Biochemist: The target is a DUF3846 domain-containing protein from Actinomycetes, possibly just one domain of it: MSNLFRAVTIDVDGNAEAVQWDTTTGTLTHLQQAVGGLVDLVALHEHVTMWVNDEGIVKGMPMNIVATSIARGFGFTHQPYFGTAVFTGGGDEEGETLGLSEQHVEALMNLARLAQLQLA

The starting design is a 94-residue minibinder: MSKKIEEKLKERMNKIQKLEDKADNAVGGVSDDEEELIEVNLKLMIAMIRYLKENKDDDSDTVDLIIVMVENLMEDFEEFLEEFEEEEEEEEDN

Predicted structure:
């Protein structure tokens, strides 16, 4: 459990992927590679965090409709989100990012599929 | 799915259908990105309700999460429509 870090990525076309990372040397590099740059954090829920590129608007990344819809379902309705989104667990007591539970991976994959089917 | 949840889902579906007519009027006044987001959110709420009906037994974190999301998206959409109506019409009943 401790060596397998579960996450879900959702790209701007709504394609969701469940991934497992080796984070023994840290999580940040994986997050940055997935979003294509420096990251911004959105704490959607105690056990679900979303990460996006912190320069997505400036870089002209497309709006991520699926990720924005998921975030709005968690009550984050003030802004859209841009570029690839990555979903992880919450933070531990030391502030380190945790992976998702298997149940939360399944839930996010199902939600992403439902939302993706609604895209034009 | 319990009968209580099923009745609640029917109520939500009826509200969505009423809001859908209002949304058609509202989206003519917003940006293209907002219009697409609104349309996807409406369809997503419908799809989530269908998912709950098809997965009656539930189990689990997925069902609980979807129920919460339908409620949050519905409230968000109702607030959007209230703001739009206030901008188009009288703000109140004089």
């Amino acid at each position: 459990m401790s060596n397998l870090f579960r996450a879900v990525t959702i790209d701007v076309d709504g394609n969701a992927e469940a991934v497992q990372w080796d984070t023994t040397t840290g999580t940040l590099t994986h997050l940055q590679q997935a979003v294509g740059g420096l990251v911004d954090l959105v704490a959607l829920h105690e056990h679900v965090t979303m990460w996006v590129n912190d320069e997505g608007i400036v870089k002209g990344m497309p709006m991520n409709i699926v990720a924005t819809s998921i975030a709005r379902g968690f009550g984050f309705t003030h802004q859209p989100y841009f570029g690839t989104a990555v979903f992880t667990g919450g933070g531990d007591e030391e502030g380190e990012t945790l992976g998702l539970s298997e149940q939360h991976v399944e839930a996010l994959m199902n939600l992403a599929r439902l939302a993706q089917l609604q895209l034009a | 799915m319990s009968k209580k949840i099923e009745e609640k889902l029917k109520e939500r579906m009826n509200k969505i259908q009423k809001l859908e007519d209002k949304a058609d009027n509202a989206v003519g006044g917003v940006s293209d990105d907002e219009e697409e987001l609104i349309e996807v959110n409406l369809k997503l709420m419908i799809a989530m309700i269908r998912y709950l009906k098809e997965n009656k037994d539930d189990d689990s974190d997925t069902v609980d999460l979807i129920i919460v999301m339908v409620e949050n998206l519905m409230e968000d959409f109702e607030e959007f429509l209230e703001e739009f109506e206030e901008e188009e019409e009288e703000e109140e009943d004089n």

Where do they meet?

Structural biologist: The binder's second and third helices lie against a mostly helical target surface, running from Ile65 to Thr77 and from Gln103 to Leu119. All structures and binding outcomes here are computed, not measured.

Biochemist: What would you expect from the first candidate, L37V+E39K+I66Y?

Structural biologist: Expect much stronger binding, probably. Val37 keeps leucine's contact with target Thr68 and adds Ile65. Tyr66 still packs on target Leu111, but also reaches Ala107 and hydrogen-bonds to its backbone. Position 39 has no steady contact either way. Credit can't be divided, and all three mutations enter the baseline.

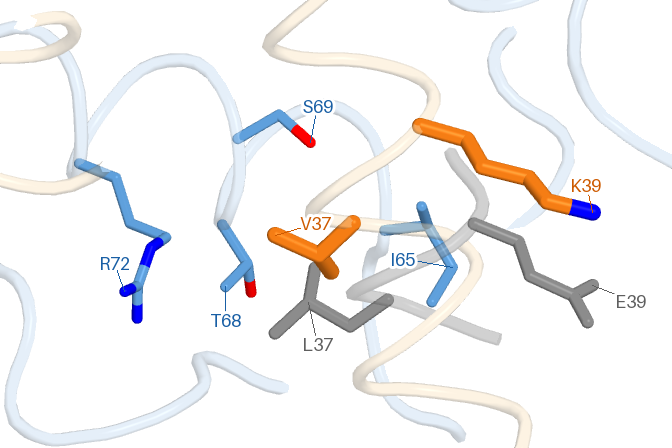
L37V and E39K near target Ile65, Thr68, Ser69 and Arg72, with old side chains gray, new ones orange and target residues blue. Throughout, dashed lines are the polar contacts of just the one model drawn; some don't hold up in repeat predictions, and the text doesn't count them.

Biochemist: What does K43V+L44F+V68Y do to the strength of the complex?

Structural biologist: Nothing notable is predicted, so the baseline stays. Val43 meets target Gln118 as lysine does. Phe44 trades target Leu114 for Ser69 and Ile70, and Tyr68 reaches target His45 and Phe74. Binder Met69 loses Ile70, however, so gains and losses may cancel.

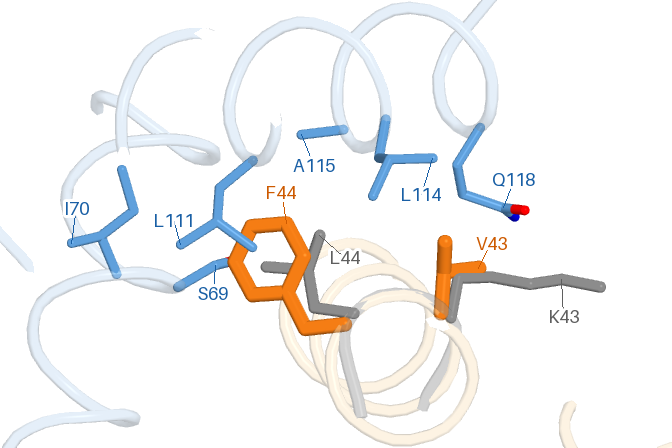
L44F and K43V beside target Ser69, Ile70, Leu111 and Gln118.

Biochemist: Would V40E+K43V+D76L lose its grip on the target?

Structural biologist: Yes, its predicted grip loosens sharply. Leu76 still touches target Arg72 but cannot form aspartate's salt bridge. Glu40 leaves target Ser69 and puts a charge against nonpolar Ala115 and Leu119. Either could be costly, while Val43 keeps its Gln118 contact.

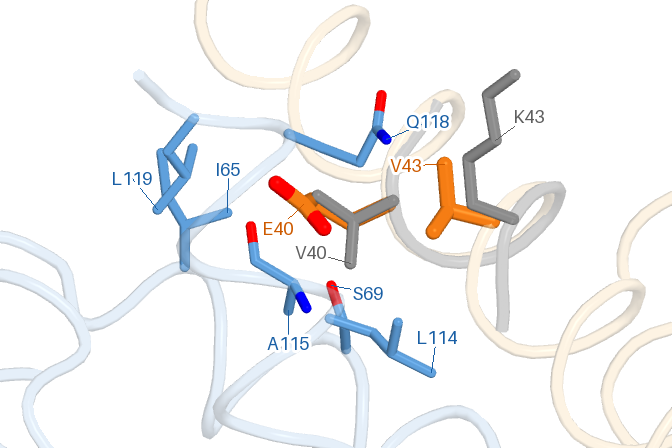
V40E and K43V near target Ser69, Ala115, Gln118 and Leu119.

Biochemist: What would you expect from L44F+D61Q+Y66H?

Structural biologist: Expect weaker binding, likely. Phe44 adds target Ser69, but Gln61 keeps only Gln103, giving up aspartate's hydrogen bonds to Ser101 and His104. His66 swaps the bond to target Ala107's backbone for one to Asn110. Those polar changes may outweigh the added packing.

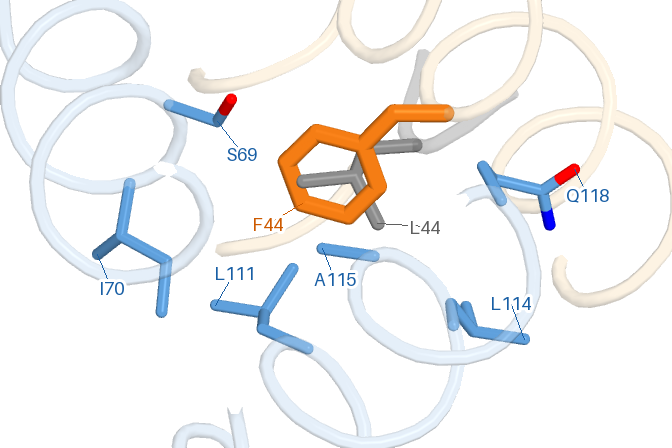
L44F among target Ser69, Leu111, Leu114 and Ala115.

Biochemist: What does D33E+M48V do to the complex?

Structural biologist: It weakens it, by prediction. Glu33 holds target Met63 but loses Ile65. Methionine at binder position 48 packs on target Leu111, whereas the shorter valine only grazes it, plausibly leaving that hydrophobic patch less covered.

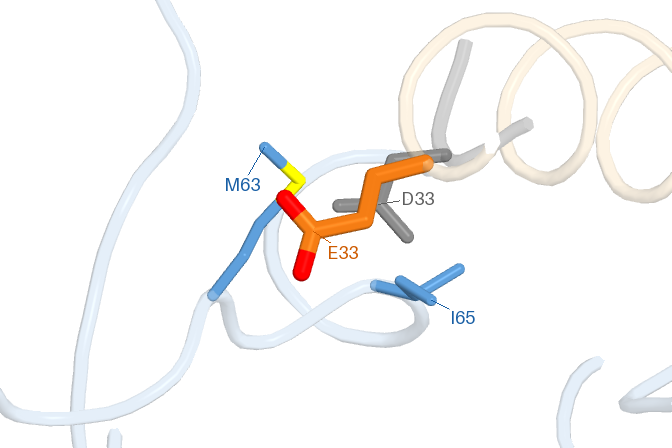
D33E beside target Met63 and Ile65.

Biochemist: Would L44F+T62L+N72Y lose its grip?

Structural biologist: Yes, the modelled grip is far looser. Leu62 stays on target Ala107 without threonine's hydrogen bond to the Gln103 backbone. Tyr72 gains target Phe74 but loses asparagine's bond to the Gly73 backbone. Phe44 again adds Ser69. I suspect the lost bonds or the extra bulk at 62 and 72.

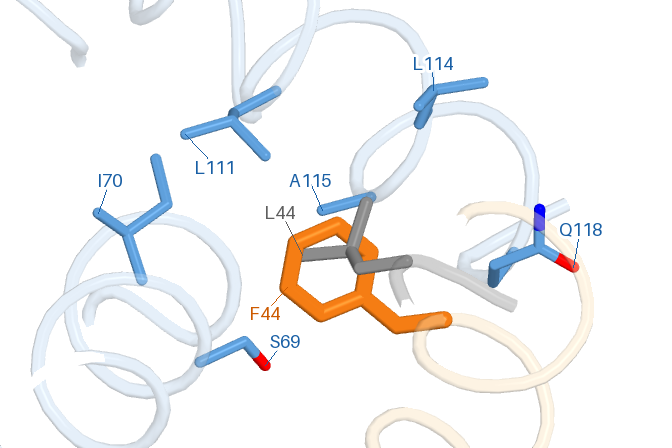
L44F near target Ser69, Leu111, Leu114 and Ala115.

Biochemist: What would you expect from E6L+V27F+L44F?

Structural biologist: Expect stronger binding, probably, and this becomes the baseline. Phe44 keeps leucine's contacts with target Leu111, Leu114 and Ala115 and extends to Ser69 and Ile70, so its ring bridges both stretches of the site. Positions 6 and 27, in the binder's first helix, have no steady target contact before or after, though they could contribute indirectly.

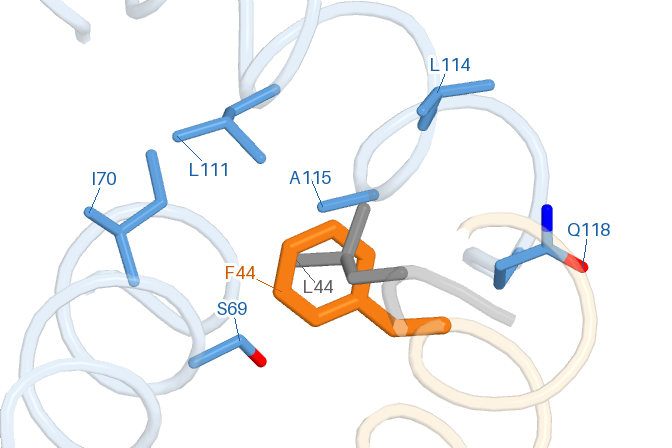
L44F between target Ser69, Ile70, Leu111, Leu114 and Ala115.

Biochemist: What does E36P+F44I do to the complex?

Structural biologist: The prediction is that it weakens it. Ile44 retains only target Leu111 from the ring's broad footprint. Pro36 touches target Ile65 as glutamate does, but proline can also disturb a helix, so both are suspects.

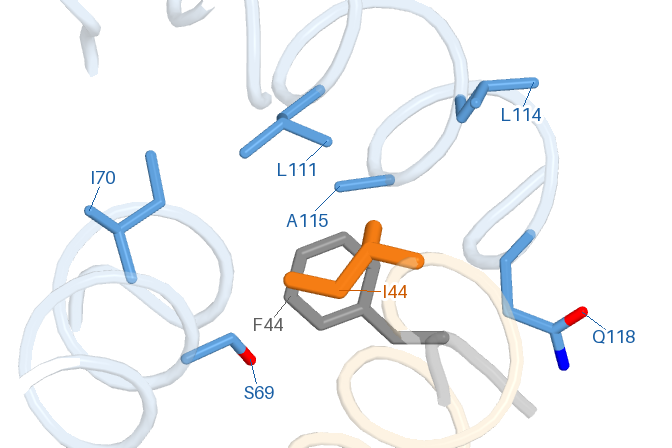
F44I near target Ser69, Ile70, Leu111 and Ala115.

Biochemist: Would G28P+K43V+F44H lose its grip?

Structural biologist: Yes, its computed grip loosens. His44 hydrogen-bonds to the backbone of target Leu111 but abandons phenylalanine's other partners, suggesting that a smaller, polar ring suits this largely nonpolar spot poorly. Val43 stays on target Gln118, and position 28 has no steady contact either way.

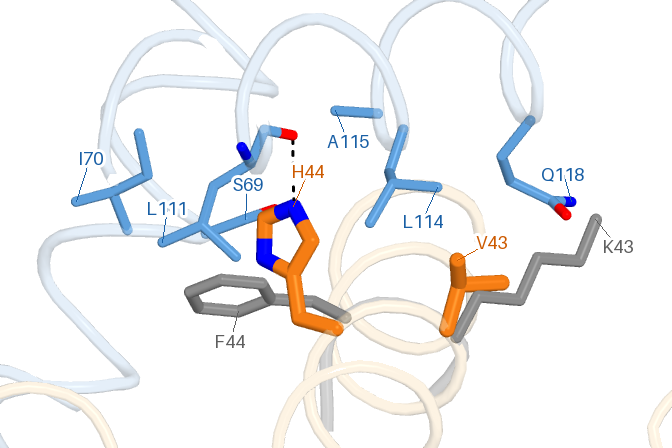
F44H and K43V near target Leu111 and Gln118, with the old binder laid onto the new pose.

Biochemist: What would you expect from N41V+L65E?

Structural biologist: Expect much weaker binding, likely. No reliable arrangement of the complex emerges, so I can only reason from the baseline. There, binder Asn41 hydrogen-bonds to target Ser69, which valine's side chain cannot do. Binder Leu65 rests on target Phe74, an unpromising neighbour for a charged glutamate.

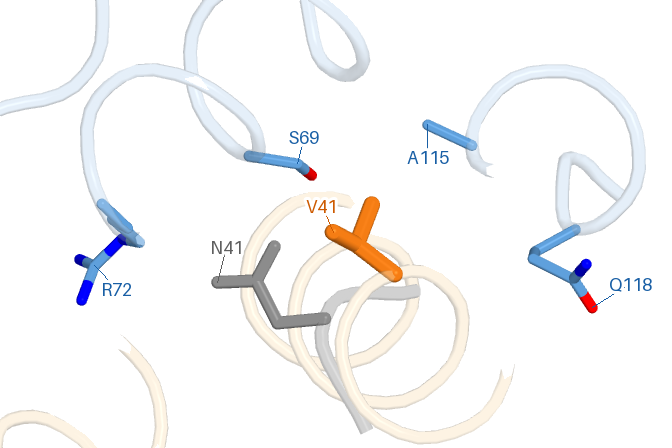
N41V near target Ser69 and Arg72, with the variant laid onto the earlier design's pose.

Biochemist: What does F44L+Y51H do to the complex?

Structural biologist: It is predicted to weaken it. Returning to Leu44 gives up target Ser69 and Ile70. Binder Tyr51 only brushes target Asn110 and Leu114, and histidine makes no steady contact. That fits a preference for phenylalanine at 44, without isolating it.

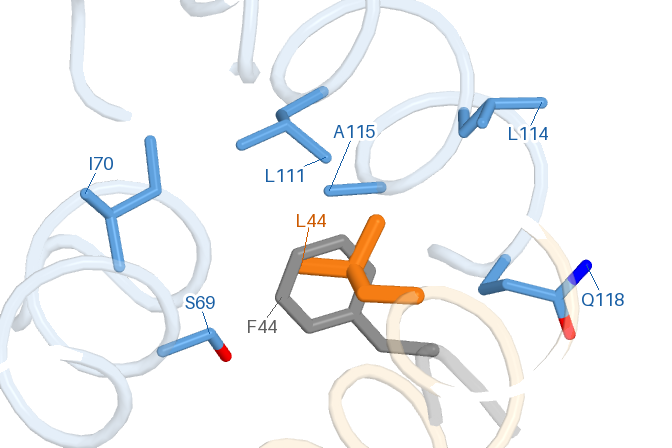
F44L among target Ser69, Ile70, Leu111, Leu114 and Ala115.

Biochemist: Would K43E+D76E lose its grip?

Structural biologist: Yes, the predicted grip loosens. Yet Glu43 still meets target Gln118, and Glu76 keeps both the Arg72 salt bridge and the Thr77 contact, so the mutated residues' contacts don't explain it. Elsewhere, binder Asn41 and Thr62 lose their hydrogen bonds to target Ser69 and Gln103.

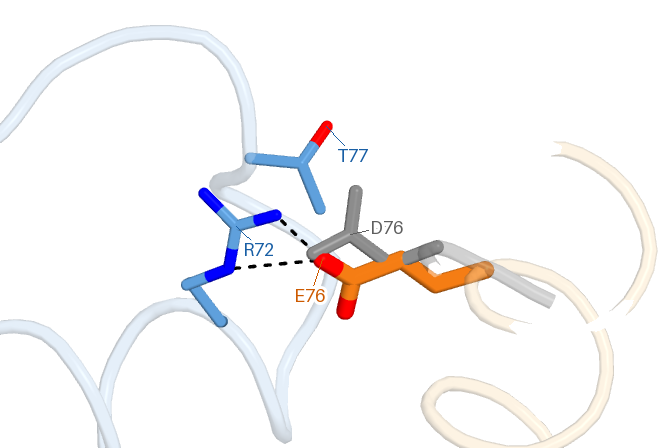
D76E beside target Arg72 and Thr77.

Biochemist: What would you expect from M69Q+D76E?

Structural biologist: Expect far weaker binding, probably. Binder Met69 nestles among target Ile70, Gly73, Phe74 and Leu111. Glutamine replaces the Ile70 packing with a hydrogen bond to its backbone, which may not repay burying an amide in such greasy surroundings. Glu76 again keeps its salt bridge, but may share the blame.

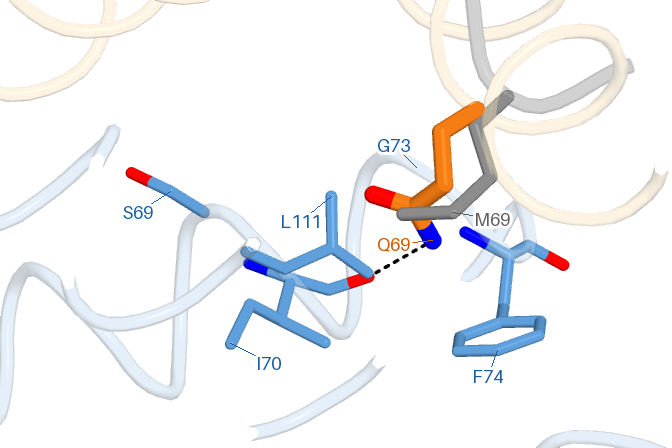
M69Q among target Ile70, Gly73, Phe74 and Leu111.

Biochemist: What does E36N+F44V+D61S do to the complex?

Structural biologist: It weakens the modelled complex. Asn36 adds target Leu119 to Ile65. Ser61 hydrogen-bonds to target Gln103 and His104, where this baseline's aspartate only skims Gln103. But Val44 scarcely reaches target Leu111 and Ala115, and the new contacts apparently cannot replace the ring.

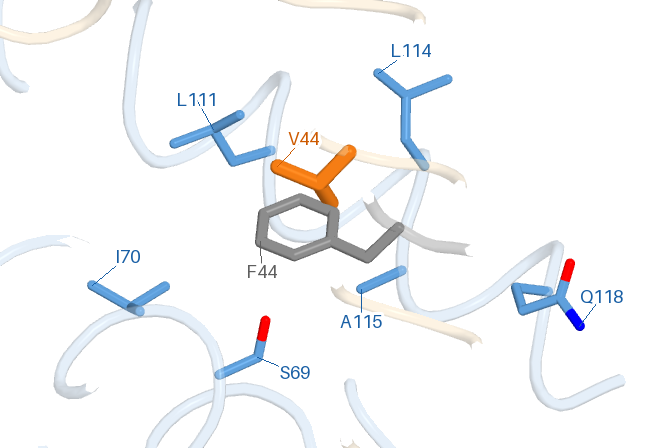
F44V near target Ser69, Ile70, Leu111 and Ala115.

Biochemist: Would K43V+T62V lose its grip?

Structural biologist: No, its predicted grip tightens, making it the baseline. Val43 keeps target Gln118. Val62 gives up threonine's hydrogen bond to target Gln103 and packs on both Gln103 and Ala107, while binder Glu34 gains a salt bridge to target Arg72. So a hydrogen bond at 62 seems dispensable, and a compact nonpolar group may suit it, though the two valines share the credit.

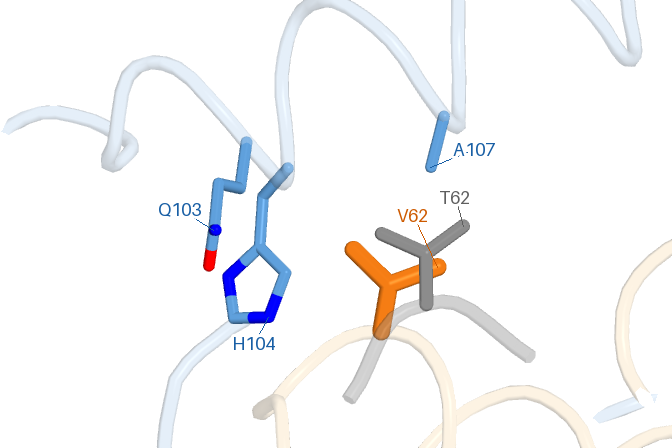
T62V beside target Gln103, His104 and Ala107.

Biochemist: What would you expect from N41E+L65M+L73S?

Structural biologist: Expect weaker binding, likely. Glu41 exchanges the hydrogen bond to target Ser69 for a salt bridge to Arg72, and binder Glu34 loses its own. Met65 keeps target Phe74 but trades His45 for His104. Ser73 all but loses leucine's packing on target Arg72 and Gly73, possibly leaving a gap.

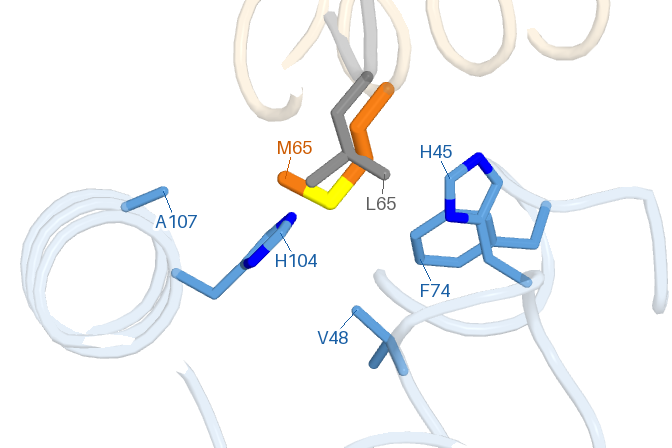
L65M near target His45, Phe74 and His104.

Biochemist: What does K18E+N41E+V68Y do to the complex?

Structural biologist: It is expected to weaken it. Position 18 makes no steady contact either way. Tyr68 reaches target His45 and Phe74, where valine merely grazes Gly73, but binder Met69 loses target Ile70. Glu41 again leaves target Ser69 for Arg72, hinting that this salt bridge is a poor exchange for asparagine's hydrogen bond.

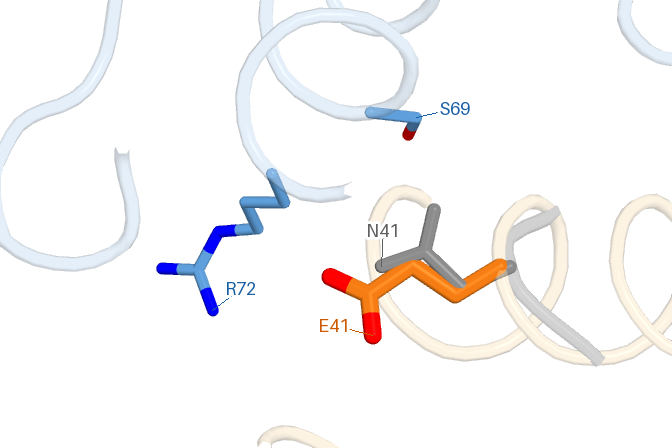
N41E beside target Ser69 and Arg72.

Biochemist: Which design comes out best overall?

Structural biologist: The one carrying E6L+V27F+L37V+E39K+K43V+L44F+T62V+I66Y. It has a confidently modelled interface and is predicted to bind far better than the start: MSKKILEKLKERMNKIQKLEDKADNAFGGVSDDEEEVIKVNLVFMIAMIRYLKENKDDDSDVVDLYIVMVENLMEDFEEFLEEFEEEEEEEEDN

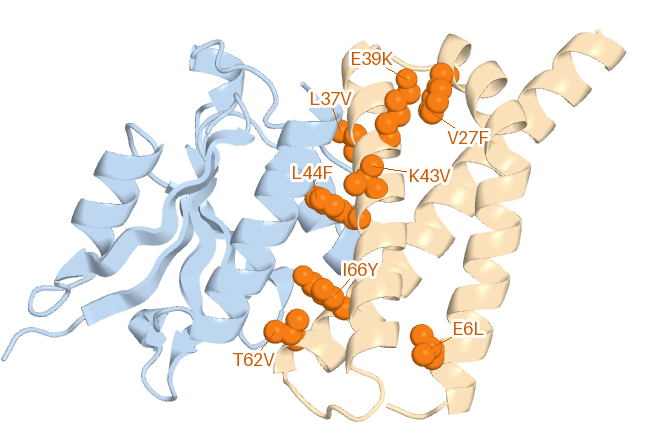
The whole final complex, with the target pale blue, the binder pale orange and side chains that differ from the start as orange spheres.

Biochemist: So what does this target want from a binder?

Structural biologist: The predictions favor a hydrophobic centre, although mutations come in groups and each single preference is an inference. Binder Phe44 spans target Ser69, Ile70, Leu111 and Ala115. Methionines at 48 and 69 also cover Leu111, and leucines at 65 and 73 lie against target Phe74 and Gly73, respectively. Compact valines suit binder positions 37, 40, 43 and 62, with Tyr66 over target Ala107.

Around that centre, they favor specific polar partners: binder Asn41 for target Ser69, Asn72 for the Gly73 backbone, and Glu34 and Asp76 for Arg72. They argue against smaller or polar residues at binder position 44, charge or polarity at 40, 65 and 69, shortening 48 or 73, and replacing Asn41, Asn72 or Asp76, even when the replacement makes new contacts.